# Nanobody mutations against a DUF6647 domain-containing protein

The target is a DUF6647 domain-containing protein from a Candidatus Competibacteraceae bacterium.

Target sequence: MNEIIASLMAWAVSQSGYSAPPVLPVIEYLPTQAFVEQVCPHSAQCTVRGYYADGSKTIVLDESLRELKQNRRARAMLVHEMVHYLQDRSGRWGAKTCQTWIEREREAYRAQLRYLATQGVHPTLLLMPPFNVAKCKETMAERPAGEQL

Starting nanobody, numbered sequentially along the chain: QVQLQESGGGLVQAGGSLRLSCATSTHTSPPFLVAWFRQAPGKEREFVAVLNTRDGSTDYANSVKNRFTISRDNAKNTVYLQMNSLKPEDTAVYYCAAILIPLERYRAERFVNWGQGTQVTVSS

Co-folded model of the target and the binder:
């Protein structure tokens, strides 16, 4: 397990150009129902299965992704979230804007898709998702009044 | 699955104290945040207090600051709300709820696994 995590982090570092982190992130798992409820509270068809919040040093994966050895999609998803960990630790991104969110997602998907290519996924299946400002504004809504943690 | 169960509500005279309990049933890591909310008749649900289970930090609504204390038992999956110097305006149904993982933003609608609530009534 630790060998796979270290190997995937080395891949994420090599594909993103960030410095290798001195400490690996913690990896936690949630059952799918809890994951979707927590990560996608208003989506009827949430397909998100990995999540990283800046400052947390914790990557959260859907329980279906626990078996990293057998599941190239799980390893690729972990690579995606590892790029977010590297972005967080870099100090490079500053204030969160829609433009920086889009660029950070593109970096993470690039590493993920390149990893899948090394795992035998055909290039015609490796497409960068579109990103737009309207979706970003929904995601970056203000924090609730009276609660700051 | 994470389930939350409140207990400890009741009737108390103004100036009195109560301690509420929020028992969490979990088979893995404790929830990241556990919070208390309350709802008085005809009013919206409002934030009362929150505990971060990772670093032990707490925060409180201004209306209860210095009167209420949120805490957690080291060995237990139980979070407490100690309510001192109670006032009639503290009368409400009290709920505990959780955020399971670190998130970018913490809003009331992101809290999940709400308990059934426990009634607190403060008589004048």
């Amino acid at each position: 397990m630790n060998e796979i995590i270290a190997s995937l982090m080395a891949w994420a570092v090599s594909q993103s150009g960030y410095s290798a982190p001195p400490v690996l992130p913690v990896i936690e798992y949630l059952p799918t129902q809890a994951f979707v409820e927590q990560v996608c509270p208003h989506s009827a068809q949430c397909t998100v299965r990995g999540y990283y919040a800046d400052g947390s040093k914790t990557i959260v994966l859907d329980e279906s992704l626990r078996e990293l050895k057998q599941n190239r999609r799980a390893r690729a998803m972990l690579v995606h979230e590892m790029v977010h960990y590297l972005q967080d630790r870099s100090g490079r991104w500053g204030a969160k804007t829609c433009q920086t969110w889009i660029e950070r997602e593109r970096e993470a998907y690039r590493a993920q898709l390149r990893y899948l290519a090394t795992q035998g996924v055909h290039p015609t299946l490796l497409l960068m998702p579109p990103f737009n400002v309207a979706k970003c504004k929904e995601t970056m809504a203000e924090r609730p009044a009276g609660e700051q943690l | 699955q994470v389930q939350l169960q409140e207990s400890g509500g009741g009737l108390v005279q103004a100036g009195g104290s109560l301690r509420l309990s929020c028992a969490t049933s979990t088979h893995t890591s404790p929830p990241f945040l556990v919070a208390w909310f309350r709802q008085a008749p005809g009013k919206e649900r409002e934030f009362v207090a929150v505990l971060n289970t990772r670093d032990g930090s707490t925060d409180y609504a201004n209306s209860v600051k210095n009167r209420f204390t949120i805490s957690r038992d080291n060995a237990k999956n139980t979070v407490y709300l100690q309510m001192n110097s109670l006032k009639p305006e503290d009368t409400a149904v009290y709920y505990c709820a959780a955020i399971l993982i670190p998130l970018e933003r913490y809003r009331a609608e992101r809290f999940v696994n709400w308990g059934q609530g426990t009634q607190v009534t403060v008589s004048s």

None of these binders has been made or assayed, so every structure and outcome below is a prediction.

1. R107->W. In the starting nanobody, which is the first parent, R107 of CDR3 rests against target loop residue P144. The modelled interface deteriorates sharply, and the mutation is dropped. No reliable binding pose emerges, so the contacts of W107 are unknown. A rigid indole may not fit where the flexible arginine lies, or the positive charge may matter.

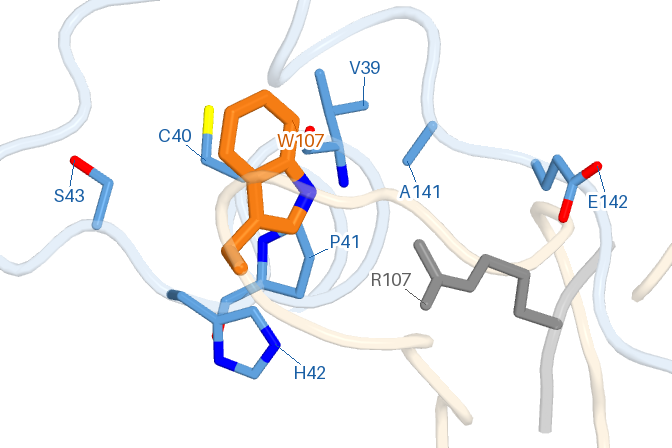
R107->W overlaid on the parent's pose, with the old side chain gray, the new one orange and target residues including P41, H42 and E142 blue. Dashes in these pictures mark polar contacts in a single prediction; the description keeps to bonds found in a majority of the models.

2. E104->A + Y106->A. In CDR3, E104 forms a salt bridge with target K96, touches target A53 and hydrogen bonds to the backbone of target D54, despite their like charges. Binder Y106 lies against target L149. With both cut back to alanine, the modelled interface deteriorates greatly, and the parent stays. The variant has no dependable placement. Losing the salt bridge, the hydrogen bond or the aromatic packing could each contribute, and this step cannot separate them.

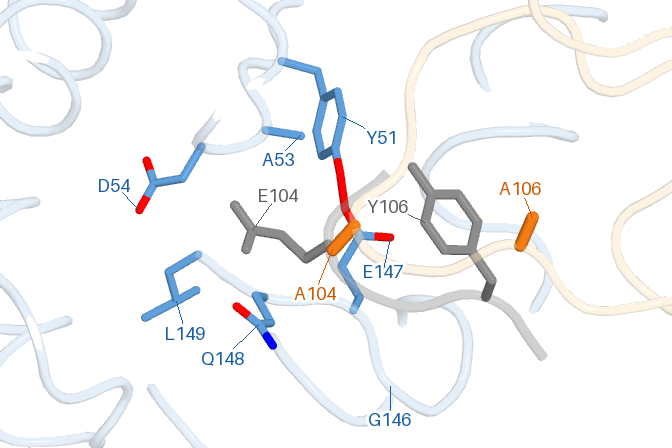
E104->A + Y106->A, with target residues including A53, D54 and L149.

3. P102->D. This CDR3 proline sits against target loop residue S56. The result is a large deterioration of the modelled interface, so proline is retained. With the pose uncertain, no new contacts can be assigned. Proline probably helps hold the loop's shape, whereas aspartate frees the backbone and adds negative charge near an already acidic pair, binder E104 and target D54.

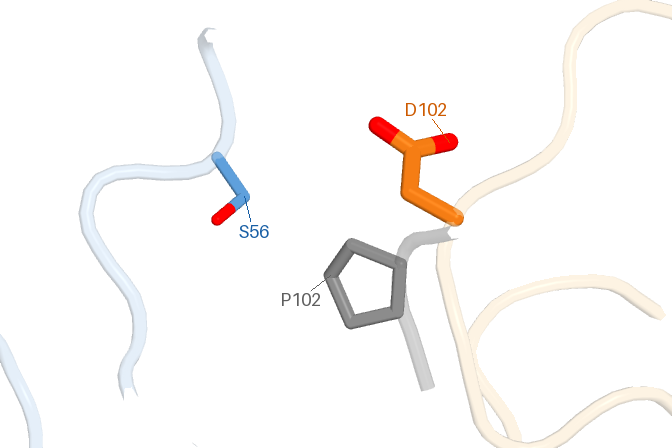
P102->D overlaid on the parent's pose, beside target S56.

4. R54->Y + P102->E. R54 in CDR2 makes a salt bridge with E28 on a target strand, and binder P102 touches target S56. The modelled interface deteriorates severely, and neither mutation is kept. The binder finds no convincing position. Tyrosine cannot replace the charge pairing, and glutamate may disturb the loop as proposed for aspartate, but their shares of the loss are unknown.

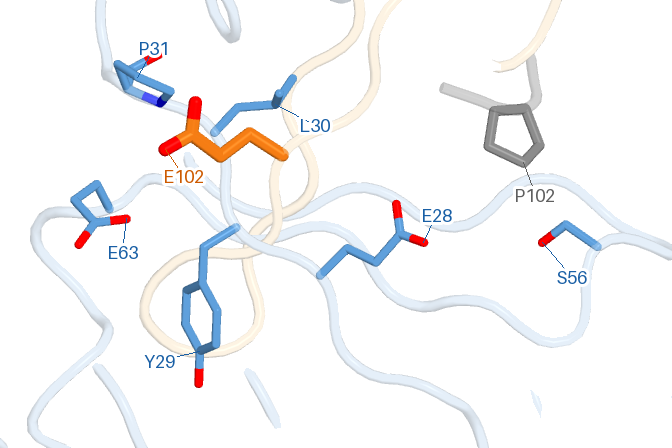
P102->E overlaid on the parent's pose, with target residues including E28, L30 and S56.

5. E104->M + R110->M. Binder E104 engages target A53, D54 and K96, while R110, also in CDR3, makes backbone-mediated hydrogen bonds with target helix residue Q38. The pair is rejected because the modelled interface deteriorates by a wide margin. Neither methionine can be placed reliably. Methionine offers length without charge or strong hydrogen bonding, so lost polar contacts at either site are a plausible cause.

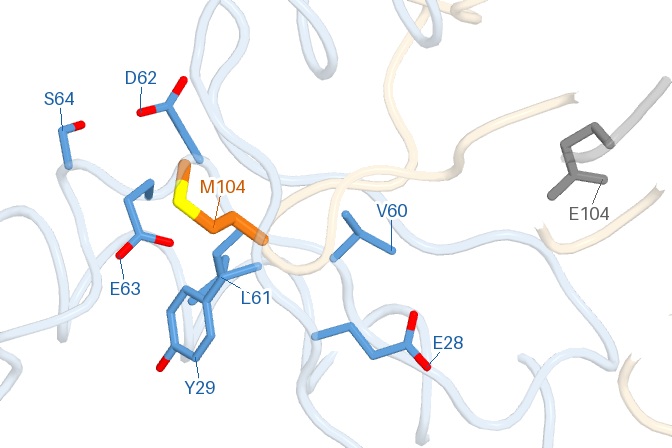
E104->M overlaid on the parent's pose, with target residues including E28, V60 and E63.

6. L103->Y. L103 in CDR3 leans on the ring of target Y51. The modelled interface deteriorates steeply, and leucine stays. There is no trustworthy pose to inspect. Although two tyrosines can stack, the larger ring and its hydroxyl may fit poorly here or distort CDR3.

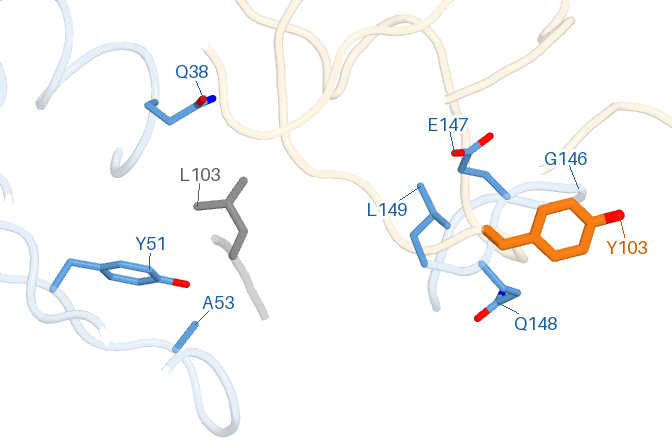
L103->Y overlaid on the parent's pose, with target residues including Q38, Y51 and A53.

7. F32->Y + D55->S. Neither F32 in CDR1 nor D55 in CDR2 has a consistent contact with the target. The modelled interface improves greatly, and this variant becomes the parent. Y32 packs against target strand residues E28 and T58 and hydrogen bonds to T58, while S55 still has no regular partner. The pose shifts, adding packing of binder R54, P102 and E104 against target E28, A53 and D54, respectively. The new tyrosine hydroxyl could anchor CDR1, and removing the aspartate could ease repulsion from an acidic surface. Neither mutation is tried alone, so the gain belongs to the pair.

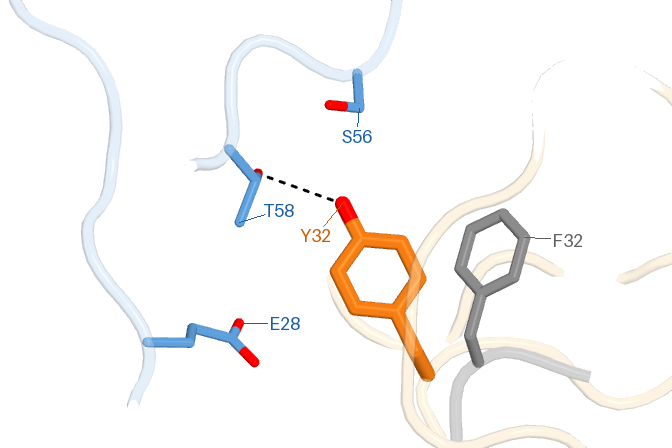
F32->Y, with target E28, S56 and T58.

8. I101->Q + R110->M. In the new parent, I101 of CDR3 nestles among target Q38, V39, Y51 and V60. Binder R110 hydrogen bonds to the backbone of target Q38, lies against P144 and E147, and forms a salt bridge with E147. The modelled interface deteriorates heavily, leaving the parent in place. No clear pose is obtained. Glutamine would put a polar amide in a largely hydrophobic patch, and methionine would give up arginine's polar interactions; either could be responsible.

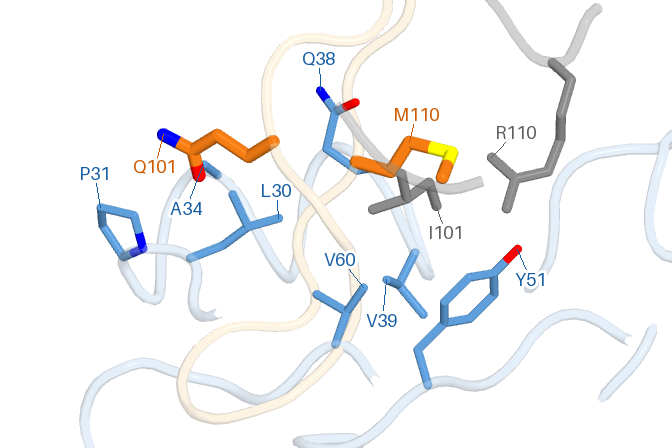
I101->Q + R110->M overlaid on the parent's pose, with target residues including Q38, V39, Y51 and V60.

9. R54->E + R110->Y. Both binder arginines pair with target glutamates, R54 with E28 and R110 with E147, and R110 also contacts target Q38 and P144. A major deterioration of the modelled interface follows, and both arginines remain. The variant's contacts cannot be read with confidence. Reversing the charge at position 54 probably repels target E28, though the bulky, neutral ring at 110 may also contribute.

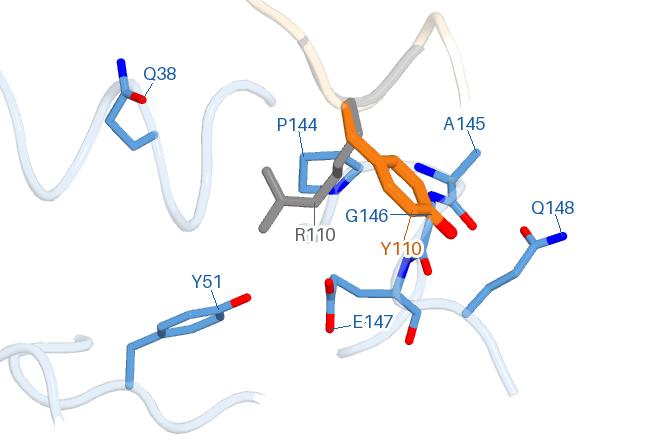
R110->Y overlaid on the parent's pose, with target residues including Q38, P144 and E147.

10. P102->V + R105->N. Binder P102 now touches target Y51, A53 and S56, and its backbone hydrogen bonds to Y51. R105 in CDR3 only grazes target G146. The modelled interface deteriorates drastically, and the pair is discarded. The binding geometry is unresolved. Valine is uncharged, so a need for proline's ring would fit all three replacements at 102 better than repulsion alone, although an effect of R105->N cannot be excluded.

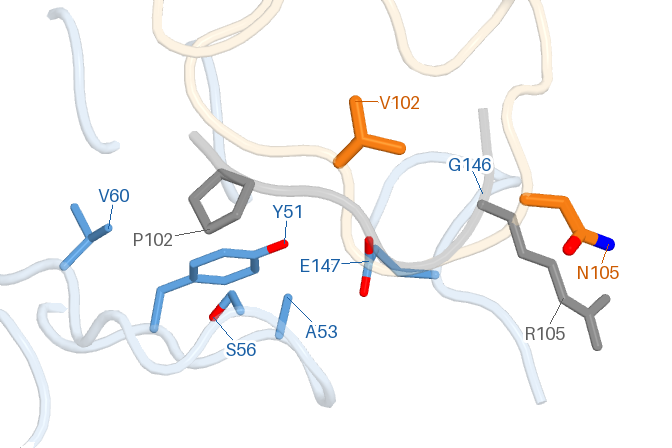
P102->V + R105->N overlaid on the parent's pose, with target residues including Y51, A53, S56 and G146.

11. R110->K. Binder R110 spans the target's Q38 backbone, P144 and E147. Although the charge is conserved, the modelled interface deteriorates sharply, and arginine is kept. The lysine variant settles into no reliable pose. Positive charge alone appears insufficient: the flat guanidinium group, with its several hydrogen bond donors, may be needed to meet the target or to support CDR3.

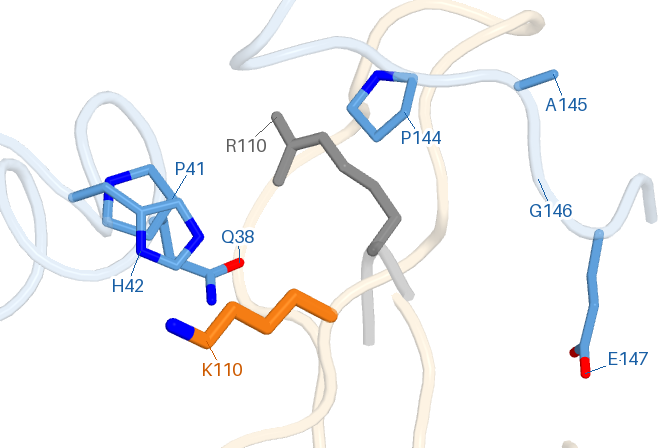
R110->K, with target residues including Q38, P144 and E147.

12. Y32->R. Binder Y32 lies against target E28 and T58 and hydrogen bonds to the latter. The modelled interface deteriorates, so tyrosine stays. R32 forms a salt bridge with target E28 but gives up T58. Binder E104 gains packing against target E147, while binder R54, P102 and R107 lose packing against target E28, A53 and G146, respectively. A second positive partner for E28 seems to be worth less than a ring that both packs and hydrogen bonds.

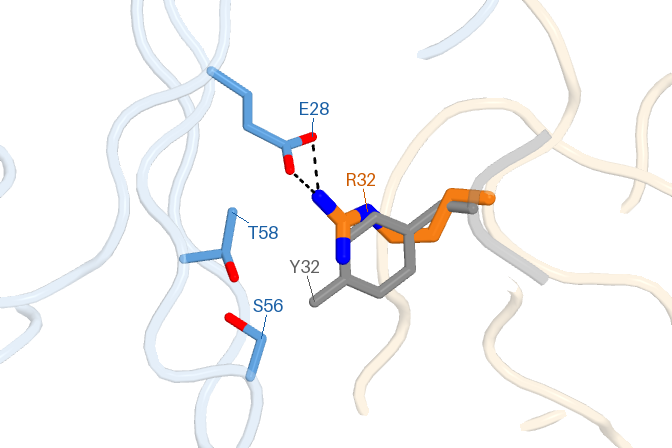
Y32->R, with target E28, S56 and T58.

13. I99->S. I99 in CDR3 makes only glancing contact with target Q38. The modelled interface improves, and S99 is carried into the new parent. Serine touches Q38 just as lightly. Binder R107 loses its packing against target G146, and binder R110 loses both its packing and its salt bridge with target E147. These contacts do not explain the gain; a smaller, polar residue might let the loop sit more comfortably.

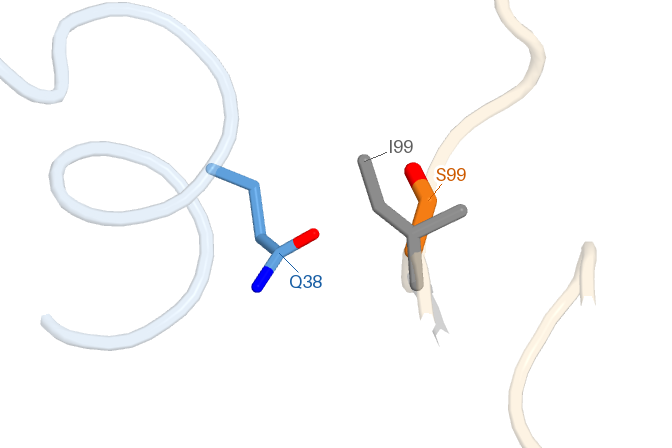
I99->S, beside target Q38.

14. I101->L. Binder I101 occupies the patch formed by target Q38, V39, Y51 and V60. The modelled interface holds about level, and the parent is retained. Leucine keeps Q38, Y51 and V60 and trades V39 for target L30. Binder E104 gains packing against target E147 and binder R110 regains its salt bridge there, while binder L100 stops packing against target Q38. The patch apparently accepts either branched hydrophobic side chain.

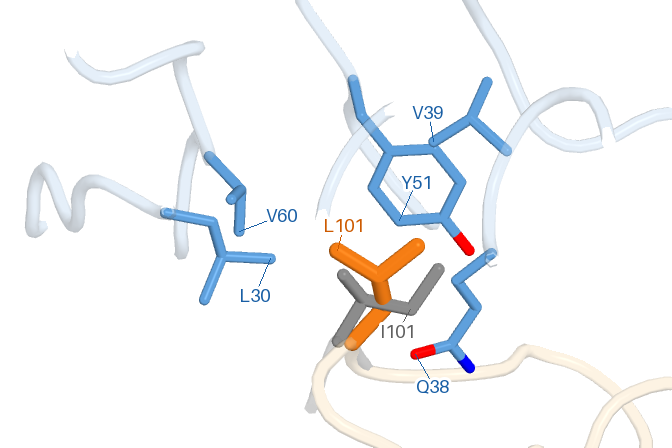
I101->L, with target L30, Q38, V39, Y51 and V60.

15. N113->S. N113, at the end of CDR3, hydrogen bonds to target Q38. The modelled interface neither improves nor deteriorates appreciably, and the mutation is not adopted. The shorter serine has no lasting contact with the target, which suggests that this hydrogen bond contributes little.

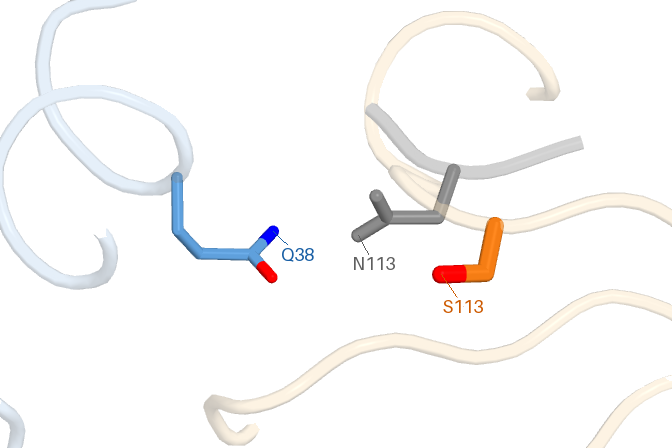
N113->S, beside target Q38.

The best design overall comes from step 13 and carries F32->Y + D55->S + I99->S. Its modelled interface is greatly improved over the start and is predicted with confidence.

Final sequence: QVQLQESGGGLVQAGGSLRLSCATSTHTSPPYLVAWFRQAPGKEREFVAVLNTRSGSTDYANSVKNRFTISRDNAKNTVYLQMNSLKPEDTAVYYCAASLIPLERYRAERFVNWGQGTQVTVSS

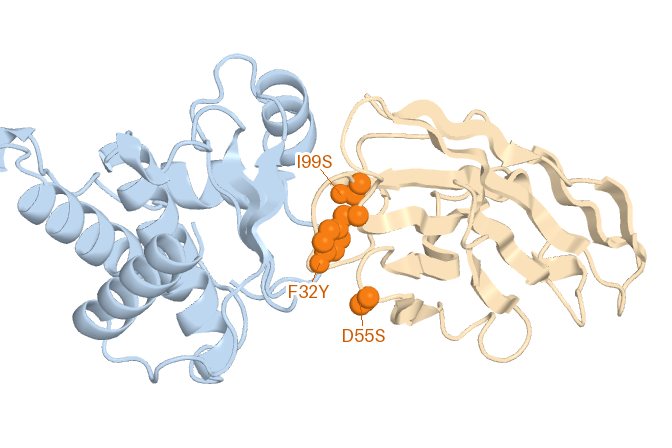
The whole final complex, with the target pale blue, the binder pale orange and the mutated side chains Y32, S55 and S99 as orange spheres.

The predictions favor a binder whose CDR3 carries most of the interface. Binder L100 packs against target L30 and Q38 and hydrogen bonds to Q38 through its backbone. Position 101 suits isoleucine or leucine against target Y51 and V60, followed by proline at 102 and leucine rather than tyrosine at 103. Glutamate at 104 reaches target K96 and the D54 backbone, though it is only ever replaced alongside another residue. Arginines are favored at 107 and 110, beside target P144.

Outside CDR3, the models favor tyrosine at 32 against target E28 and T58, and retain arginine at 54 opposite E28. Serine at 99, and serine at 55 in combination with Y32, are favored despite little or no direct contact. The single changes predicted to weaken binding are arginine at 32, aspartate at 102, tyrosine at 103, tryptophan at 107 and even lysine at 110. Paired mutations also argue, less directly, against a polar residue at 101 and against removing the charges at 54 and 104.